Scientist: The feature that stands out on this target is a phenylalanine on an exposed strand, with much of the binder gathered around it. The target is a cupin 2 conserved barrel domain-containing protein from Nocardiopsaceae, and the binder is a 66-residue miniprotein. These are the two sequences.
Target sequence: MTSETSATATATEHTERRHEHAERSPSSPEGIGDIVLAGHPAPYPHLQTRSAPTIGRLAAAARAAASALARPVLRPRLRGRWQPAPRAVRRAVSGRMRVSTLVLEPNGFAAVPAPGPRDAAVLHVAHGRVHMVTIAPDHRMQAVQELTGERARVLGSGDGHQLINTGGEPAVVVRITG
Starting binder sequence: MSKIKFLDIKKVDGITFLLIEVNGEVMAITASMLAQLELLSEEKVGDETIYTFKYEDKIVRYTKKN

This is the structural model for those sequences.
Amino acid sequence: MTSETSATATATEHTERRHEHAERSPSSPEGIGDIVLAGHPAPYPHLQTRSAPTIGRLAAAARAAASALARPVLRPRLRGRWQPAPRAVRRAVSGRMRVSTLVLEPNGFAAVPAPGPRDAAVLHVAHGRVHMVTIAPDHRMQAVQELTGERARVLGSGDGHQLINTGGEPAVVVRITG
Amino acid sequence: MSKIKFLDIKKVDGITFLLIEVNGEVMAITASMLAQLELLSEEKVGDETIYTFKYEDKIVRYTKKN
Repeated sequence: MTSETSATATATEHTERRHEHAERSPSSPEGIGDIVLAGHPAPYPHLQTRSAPTIGRLAAAARAAASALARPVLRPRLRGRWQPAPRAVRRAVSGRMRVSTLVLEPNGFAAVPAPGPRDAAVLHVAHGRVHMVTIAPDHRMQAVQELTGERARVLGSGDGHQLINTGGEPAVVVRITG
Repeated sequence: MSKIKFLDIKKVDGITFLLIEVNGEVMAITASMLAQLELLSEEKVGDETIYTFKYEDKIVRYTKKN
């Protein structure tokens, strides 16, 4: 069941509305994030407006994009700047999700752009060793974490995030927003 | 000549991380980078600002979206 349960909403008709729909928060990747997300599918899929992607869909898209970008031939040549992912990678991702790629030389570093106020953002490492620094609004390091290639990281709101390639070879990072 | 202000320090995974401020922009680097990091230019390109540094004998760029 891929729908989200929203109340009812609309359907007065009696509803044919289905309530459950999925609350699914998808199994949000276990252990990432403390917030459980729930959604309700529209009762009439062919009439629904598109809903925002769930964190699980963002994470799955990030994993897929990172897997593709683990292959060197698909990696962008530009270093140090976020760029749209290559077309082959973007083609596999839903139209509400945007995929960006960052390649950092050793000791390269960059800010992670904040998502828009209604969007979420997820990072995934495709190759290399990267640490993420979370910066509180008072300009203190709230956390420093190595990003592993095994799971996506959901970016918290309200803080800044920056990346540093702490390894000895070029690193590749994917950012999904939606 | 840029002015670098020290803001914070934290050691994680055997690496010392520094939070610094370069011309009003907050950046995170490692302590081993600080002694050899030299700002070469700061340039606005579209909706981004690109800081170009020399580190050792290489060019490293930091990009911020404005």
That phenylalanine is the target's F109. What surrounds it?

Colleague: The binder's M27, I29, M33, F53, V60 and Y62 all pack on it. A second patch lies around the target's M141, where the binder's D8, K10, F17 and L19 sit. At the edge, the binder's E48 forms a salt bridge with the target's R81. All of this is computed, not measured: each effect comes from comparing how a structure prediction model scores the interfaces. A mutant becomes the new parent sequence only if its predicted effect is positive.

Scientist: Take F17I, V26Y, E48Y and Y62K together. F17 packs on the target's H131, M141, V144, I164 and T166. V26 touches I135 and H139, E48 pairs with R81, and Y62 covers F109, A110 and A111 and hydrogen-bonds to Q162.

Colleague: The predicted effect is negative, so the parent sequence stays. I17 keeps only M141 and I164, Y48 has no steady partner, and K62 is left with a hydrogen bond to the backbone of F109. Y26 does gain a hydrogen bond to H139. A likely reason is lost hydrophobic cover, since F53 and V60 also leave F109, but four mutations share the blame.

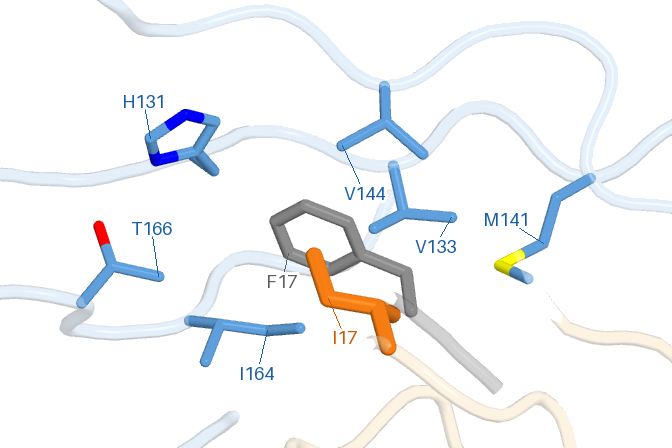
The F17I mutation near the target's H131, M141, V144 and I164, with the old side chain gray, the new one orange and the target's residues blue. These views use one predicted model apiece and draw its polar contacts as dashes; the text goes by what most predictions agree on, which may be fewer bonds.

Scientist: What about K10I, V12P, F17Y and E48S? K10 packs on M141 and V12 on V144; F17 and E48 have the contacts already described.

Colleague: This one is predicted to be negative too. I10 and P12 keep their neighbors, but Y17 loses H131 and T166, and S48 has no steady contact with the target. Serine carries no charge to pair with R81, which probably contributes. The mutant doesn't show how much each mutation matters.

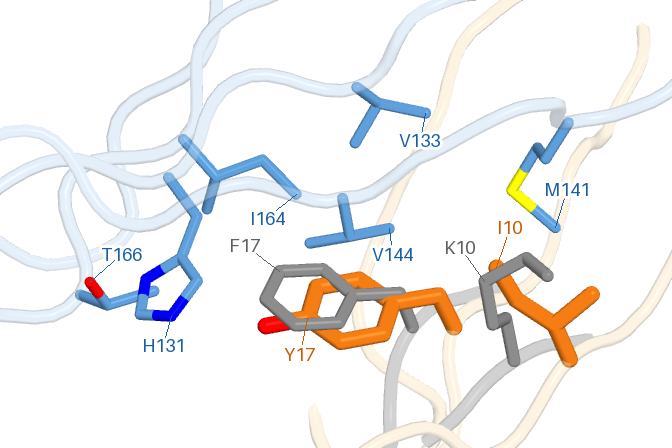
The F17Y and K10I mutations beside the target's H131, M141, V144 and I164.

Scientist: Now a lighter mutant, I9M with L37M. I9 only grazes M141, and L37 has no steady contact.

Colleague: The predicted effect is neutral, and the parent sequence is kept. M37 now reaches F109, while V26 loses I135. One modest contact gained and one lost may roughly cancel.

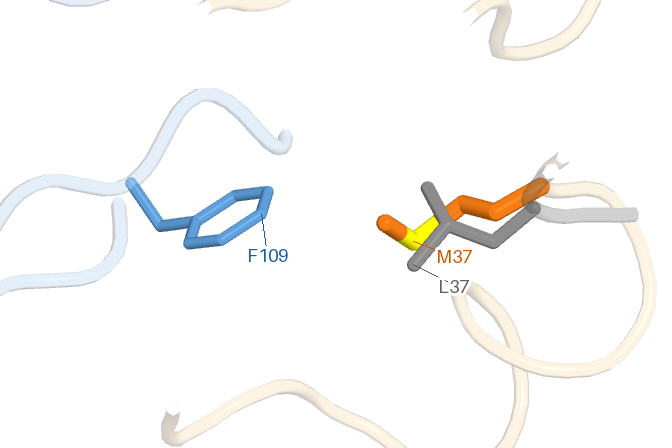
The L37M mutation and the target's F109.

Scientist: F17I returns, this time with E48M, I50L and T63M. In the parent sequence I50 packs on R81, and T63 packs on R81 and hydrogen-bonds to the backbone of G80.

Colleague: Again the predicted effect is negative. I17 holds only M141 and I164, as before, and M48, L50 and M63 all lack steady contacts. The whole group around R81 is gone, and an uncharged methionine can't replace the salt bridge. That fits the result without separating the four mutations.

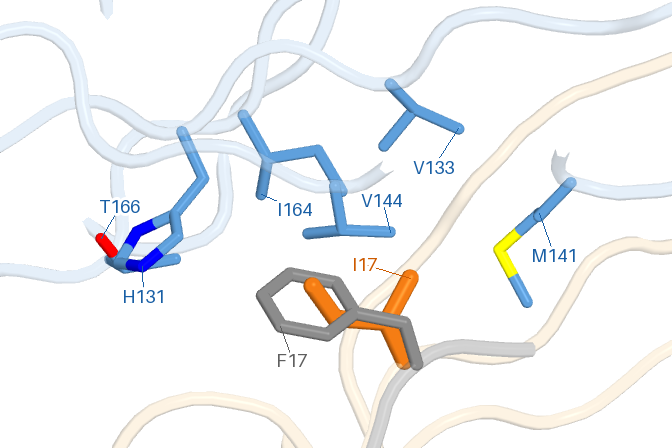
The F17I mutation in its second setting, near the target's H131, M141, V144 and I164.

Scientist: V12A and L19F? V12 packs on V144, and L19 on I135, H139, R140 and M141.

Colleague: No real change is predicted, so the parent sequence stands. A12 still meets V144, and F19 keeps everything but H139. V26 loses its packing on I135 and H139, yet the larger ring at 19 seems tolerable in this pairing.

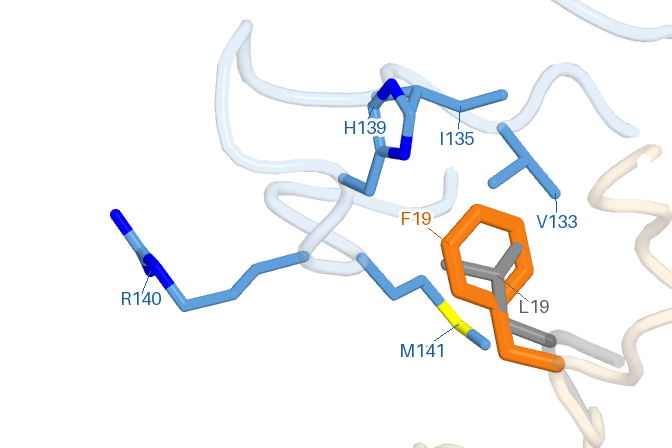
The L19F mutation among the target's I135, H139, R140 and M141.

Scientist: Then keep L19F but pair it with F17G. Both old residues sit in the M141 patch.

Colleague: Here the predicted effect is strongly negative. The model no longer settles on a placement for the binder, so there are no new contacts to read. Glycine has no side chain to fill the space of F17, and that is the likelier culprit, given that L19F was neutral alongside V12A.

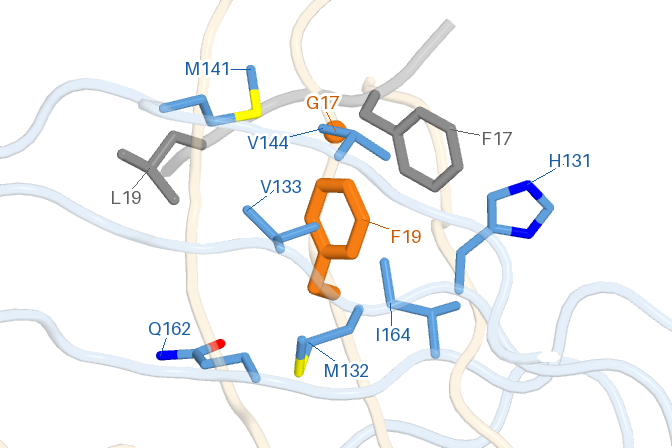
The L19F and F17G mutations, laid onto the earlier design's pose, near the target's H131, M141, V144 and I164.

Scientist: F17S with A28P? A28 packs on V133, and its backbone hydrogen-bonds to Q162.

Colleague: Strongly negative, by prediction, and once more without a dependable placement. Serine is small and polar where F17 is large and greasy, while proline lacks the backbone N–H of other residues. Either could hurt, and this mutant can't say which does.

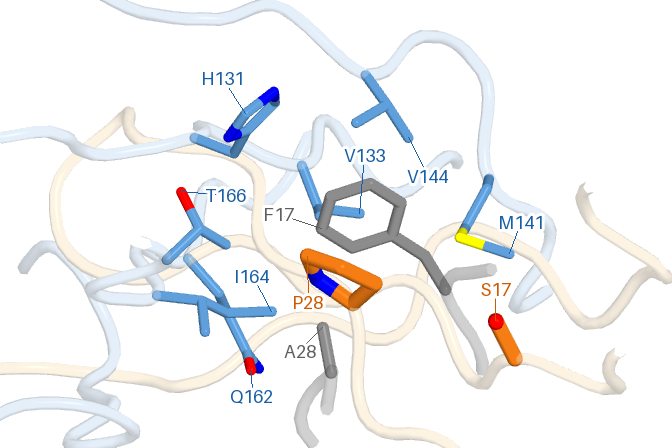
The F17S and A28P mutations, laid onto the earlier design's pose, near the target's H131, V133, M141 and Q162.

Scientist: I29L and R61L look milder. I29 packs on F109, and R61 makes only slight contact with G80 and F109.

Colleague: They are mild: the predicted effect is close to zero, and the parent sequence doesn't change. L29 still packs on F109, and L61 remains a marginal neighbor. Isoleucine and leucine are similar in size and greasiness, which probably explains why little happens.

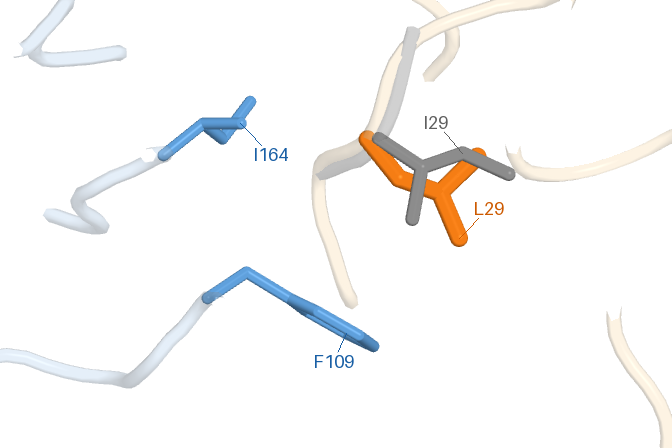
The I29L mutation beside the target's F109 and I164.

Scientist: D8A, A28K, F53M and Y55D. D8 packs on R140 and M141 and hydrogen-bonds to the backbone of M141. A28 has its V133 and Q162 contacts, F53 packs on F109, and Y55 packs on N107.

Colleague: A large negative effect is predicted, and the binder's position is no longer defined. A8 can't make the side-chain hydrogen bond that D8 made, and K28 puts a charge where a small greasy residue sat. Those are plausible causes, but the mutations can't be ranked.

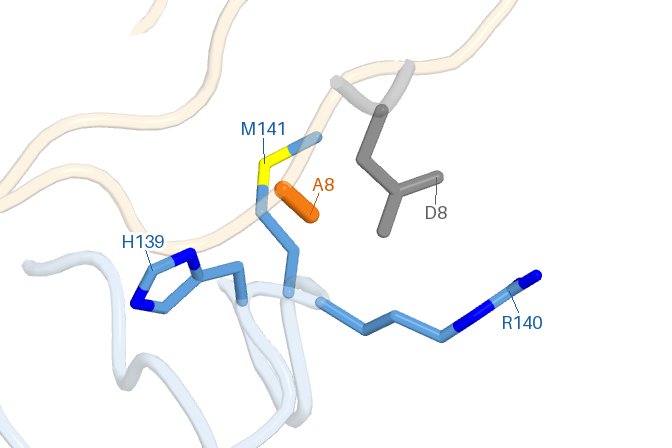
The D8A mutation, laid onto the earlier design's pose, near the target's H139, R140 and M141.

Scientist: What if the acid at position 8 is kept but lengthened, as D8E, along with T63I? T63 is the residue touching G80 and R81.

Colleague: The predicted effect is positive, so this mutant becomes the parent sequence. E8 keeps the hydrogen bond to the backbone of M141 but no longer packs on R140. I63 still packs on R81 without the bond to G80. On balance contacts are lost, L19's with H139 and R140 among them, so the contacts don't explain the gain.

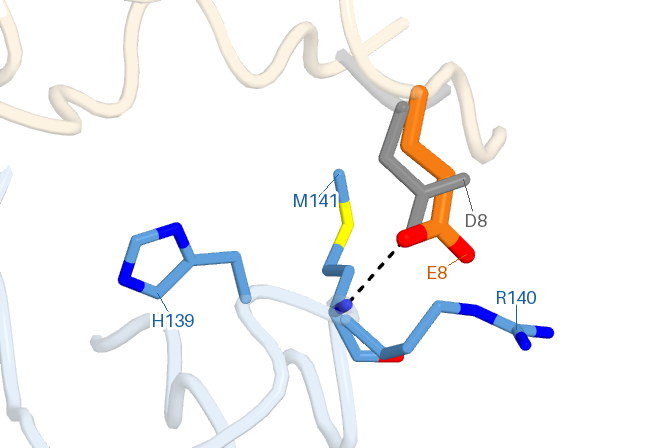
The D8E mutation near the target's H139, R140 and M141.

Scientist: From that parent, E8R, K10E, I15S and M33V. E8 and K10 both pack on M141, I15 packs on T166, and M33 on N107 and F109.

Colleague: Strongly negative is the prediction, and the parent sequence holds. R8 moves its hydrogen bond to the backbone of H139, S15 makes only slight contact, and V33 loses F109. An arginine near the target's R140 puts like charges close together, which may be part of the problem.

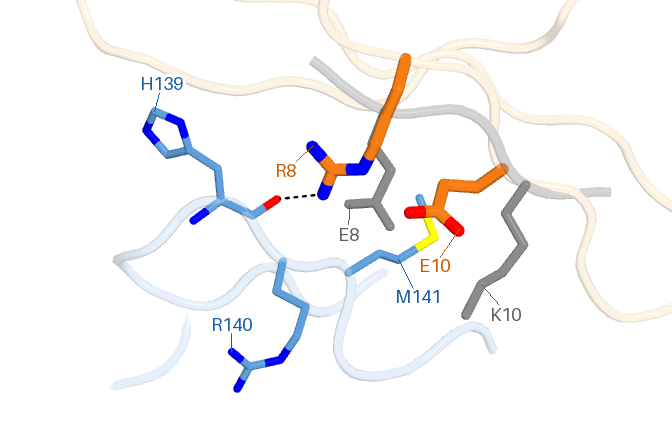
The E8R and K10E mutations near the target's H139, R140 and M141, with the old binder laid onto the new pose.

Scientist: I15L, L37N, E48S and F53M? In the current parent sequence L37 packs on F109, as F53 does; I15 is on T166 and E48 on R81.

Colleague: The model predicts a large negative effect. L15 keeps T166, but N37, S48 and M53 have no steady contacts, and the whole binder shifts. V26 also loses its backbone hydrogen bond to Q162. Two greasy contacts with F109 and one salt bridge vanish together, which is probably enough to matter.

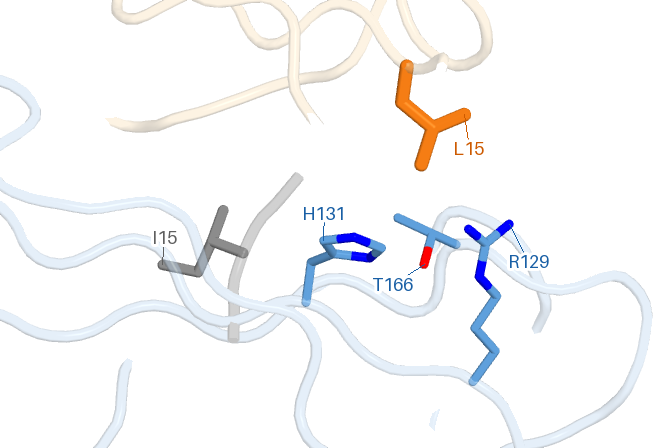
The I15L mutation near the target's R129, H131 and T166, with the old binder laid onto the new pose.

Scientist: Next, E8D, L18V, N23D and L34Y. E8 has the M141 contacts, L18 only grazes M141, and N23 and L34 touch nothing steadily.

Colleague: The predicted effect is positive, and this mutant is the new parent sequence. D8 packs on R140 and M141 again, keeps the hydrogen bond to the backbone of M141, and now forms a salt bridge with R140. That opposite-charge pair is a reasonable source of the gain. D23 and Y34 still have no steady contact, so any help from them would not be visible at the interface.

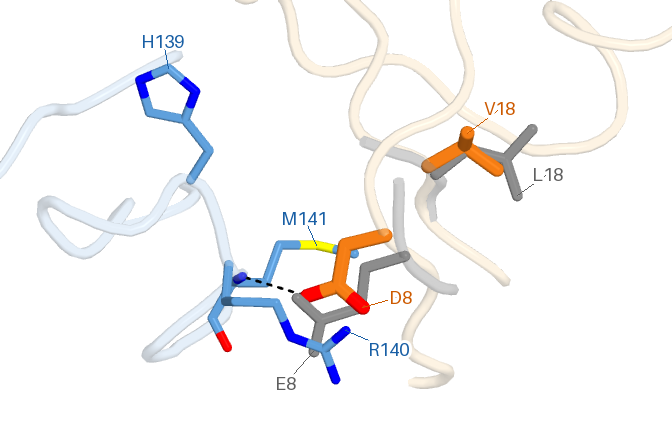
The E8D and L18V mutations near the target's H139, R140 and M141.

Scientist: I9W and Y62W? I9 grazes M141, while Y62 packs on F109, A110 and A111 and hydrogen-bonds to Q162.

Colleague: Negative, according to the prediction. Yet W62 keeps every one of those contacts, and W9 still only grazes M141. The binder shifts on the target, but the listed contacts don't explain the loss.

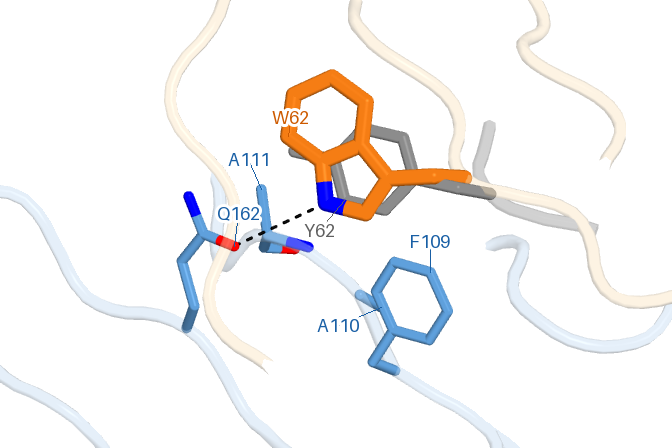
The Y62W mutation near the target's F109, A110, A111 and Q162.

Scientist: And Y62W with L19F instead? L19 now packs on I135, R140 and M141.

Colleague: The predicted effect is negative, and large. F19 moves to V133, Q142 and V144, while D8 loses all its contacts with R140 and M141. W62 packs on Q162 but no longer hydrogen-bonds to it. The larger ring at 19 may disturb the neighboring acid, though W62 is there as well.

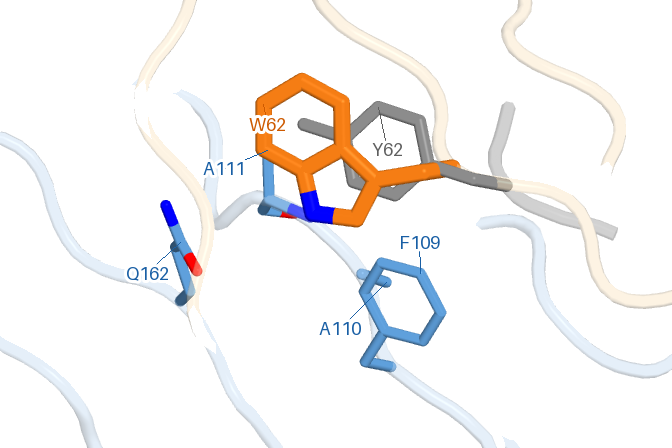
The Y62W mutation, here combined with L19F, near the target's F109, A110, A111 and Q162.

Scientist: I15Y, L37I, Y55V and Y62I. I15 is on T166, L37 grazes F109, Y55 packs on N107, and Y62 is as before.

Colleague: Y15 gains a lot: packing on R129, H131 and T166, plus hydrogen bonds to R129 and to the backbone of T166. Even so, the predicted effect is strongly negative. I37, V55 and I62 have no steady contacts, and E48 and F53 lose theirs. New contacts at the rim apparently don't make up for an emptied center around F109.

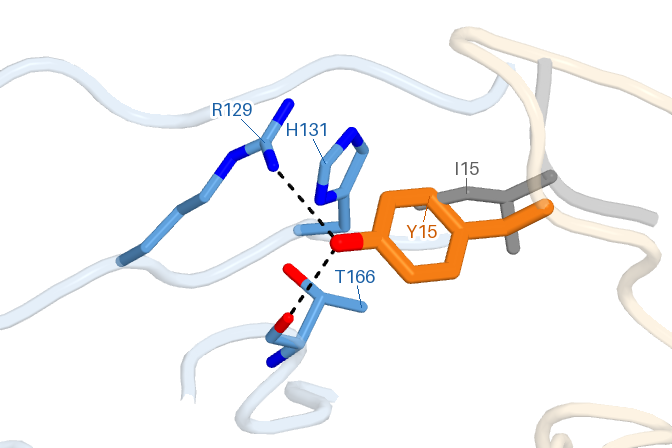
The I15Y mutation near the target's R129, H131 and T166.

Scientist: I29M, E48A, F53Y and R61P? I29 and F53 pack on F109, E48 pairs with R81, and R61 grazes F109.

Colleague: Another large negative effect is predicted. M29 stays on F109, but A48, Y53 and P61 have no steady contacts, and V60 leaves F109 too. Lost greasy cover and a lost charge pair both fit, with no way to divide them.

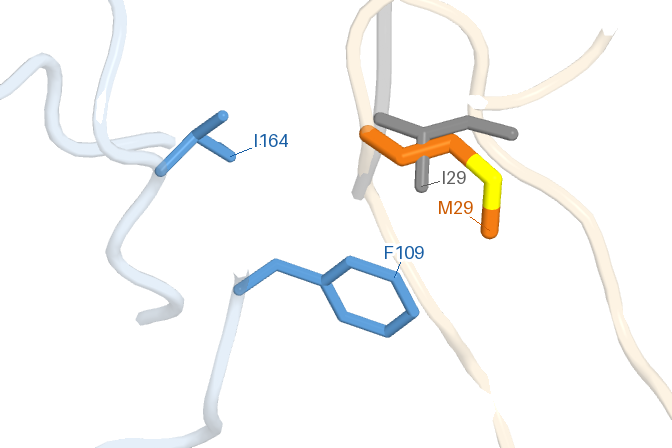
The I29M mutation beside the target's F109 and I164.

Scientist: E48W with F53Y narrows that down to two positions.

Colleague: It is still strongly negative by prediction. Y53 does pack on F109 this time, whereas W48 finds no steady partner. Y62 loses its hydrogen bond to Q162. Tryptophan has no charge to offer R81, so the missing salt bridge is a likely factor, but F53Y isn't cleared.

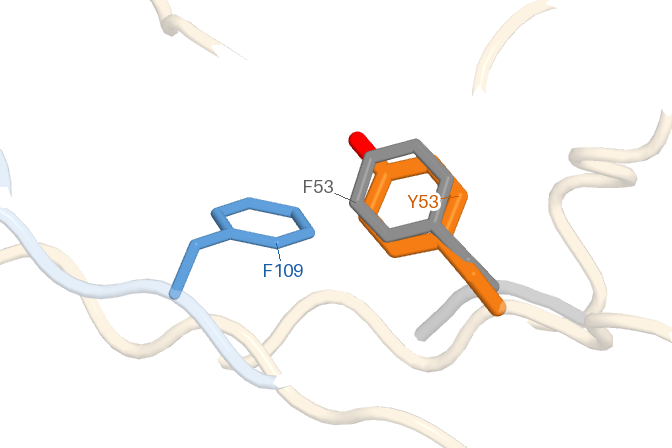
The F53Y mutation and the target's F109.

Scientist: Which sequence stands at the end, and how does it differ from the start?

Colleague: The mutant with E8D, L18V, N23D and L34Y remains the best. Position 8 is back to its original aspartate, so the net mutations are L18V, N23D, L34Y and T63I. Its predicted improvement over the start is large, and the predicted interface is confident.
Final binder sequence: MSKIKFLDIKKVDGITFVLIEVDGEVMAITASMYAQLELLSEEKVGDETIYTFKYEDKIVRYIKKN

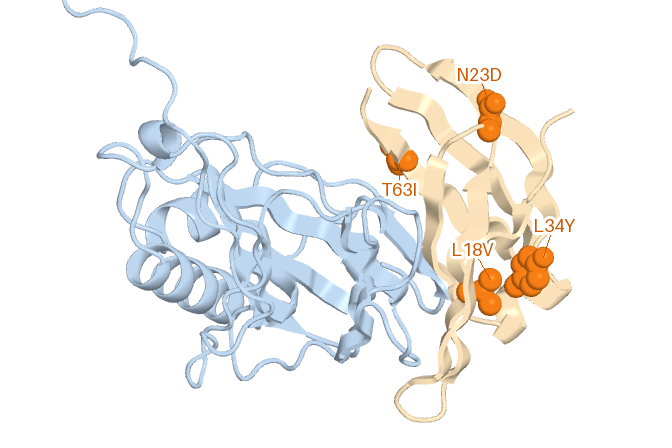
The whole final complex, target pale blue and binder pale orange, with the side chains that differ from the start as orange spheres.

Scientist: So what does this target want from a binder?

Colleague: The predictions favor a greasy, well-filled center. F109 wants hydrophobic neighbors, and F53 is best left alone: methionine and tyrosine there appear only in strongly negative mutants, though never by themselves. I29 tolerates leucine. Y62 should stay tyrosine, since lysine, isoleucine and tryptophan all come with negative effects, even where tryptophan keeps the contacts.

In the M141 patch, F17 needs its large, nonpolar ring. Isoleucine, tyrosine, serine and glycine all sit in negative mutants, and the two smallest in strongly negative ones. L19 is safest as leucine, because phenylalanine is neutral in one pairing and strongly negative in two.

Charge matters at the edges. Position 8 favors an acid, with aspartate able to pair with R140; alanine and arginine appear only in strongly negative mutants. E48 should keep its negative charge for R81, as every replacement comes with a negative effect, though never alone. At position 63, isoleucine is in a positive mutant and methionine in a negative one.

What to avoid is shrinking F17, putting proline or lysine at A28, or trading the center for extra contacts at the rim. Most of these mutations were combined, so single mutants would be the way to test each lesson, and only an experiment can show whether the design binds.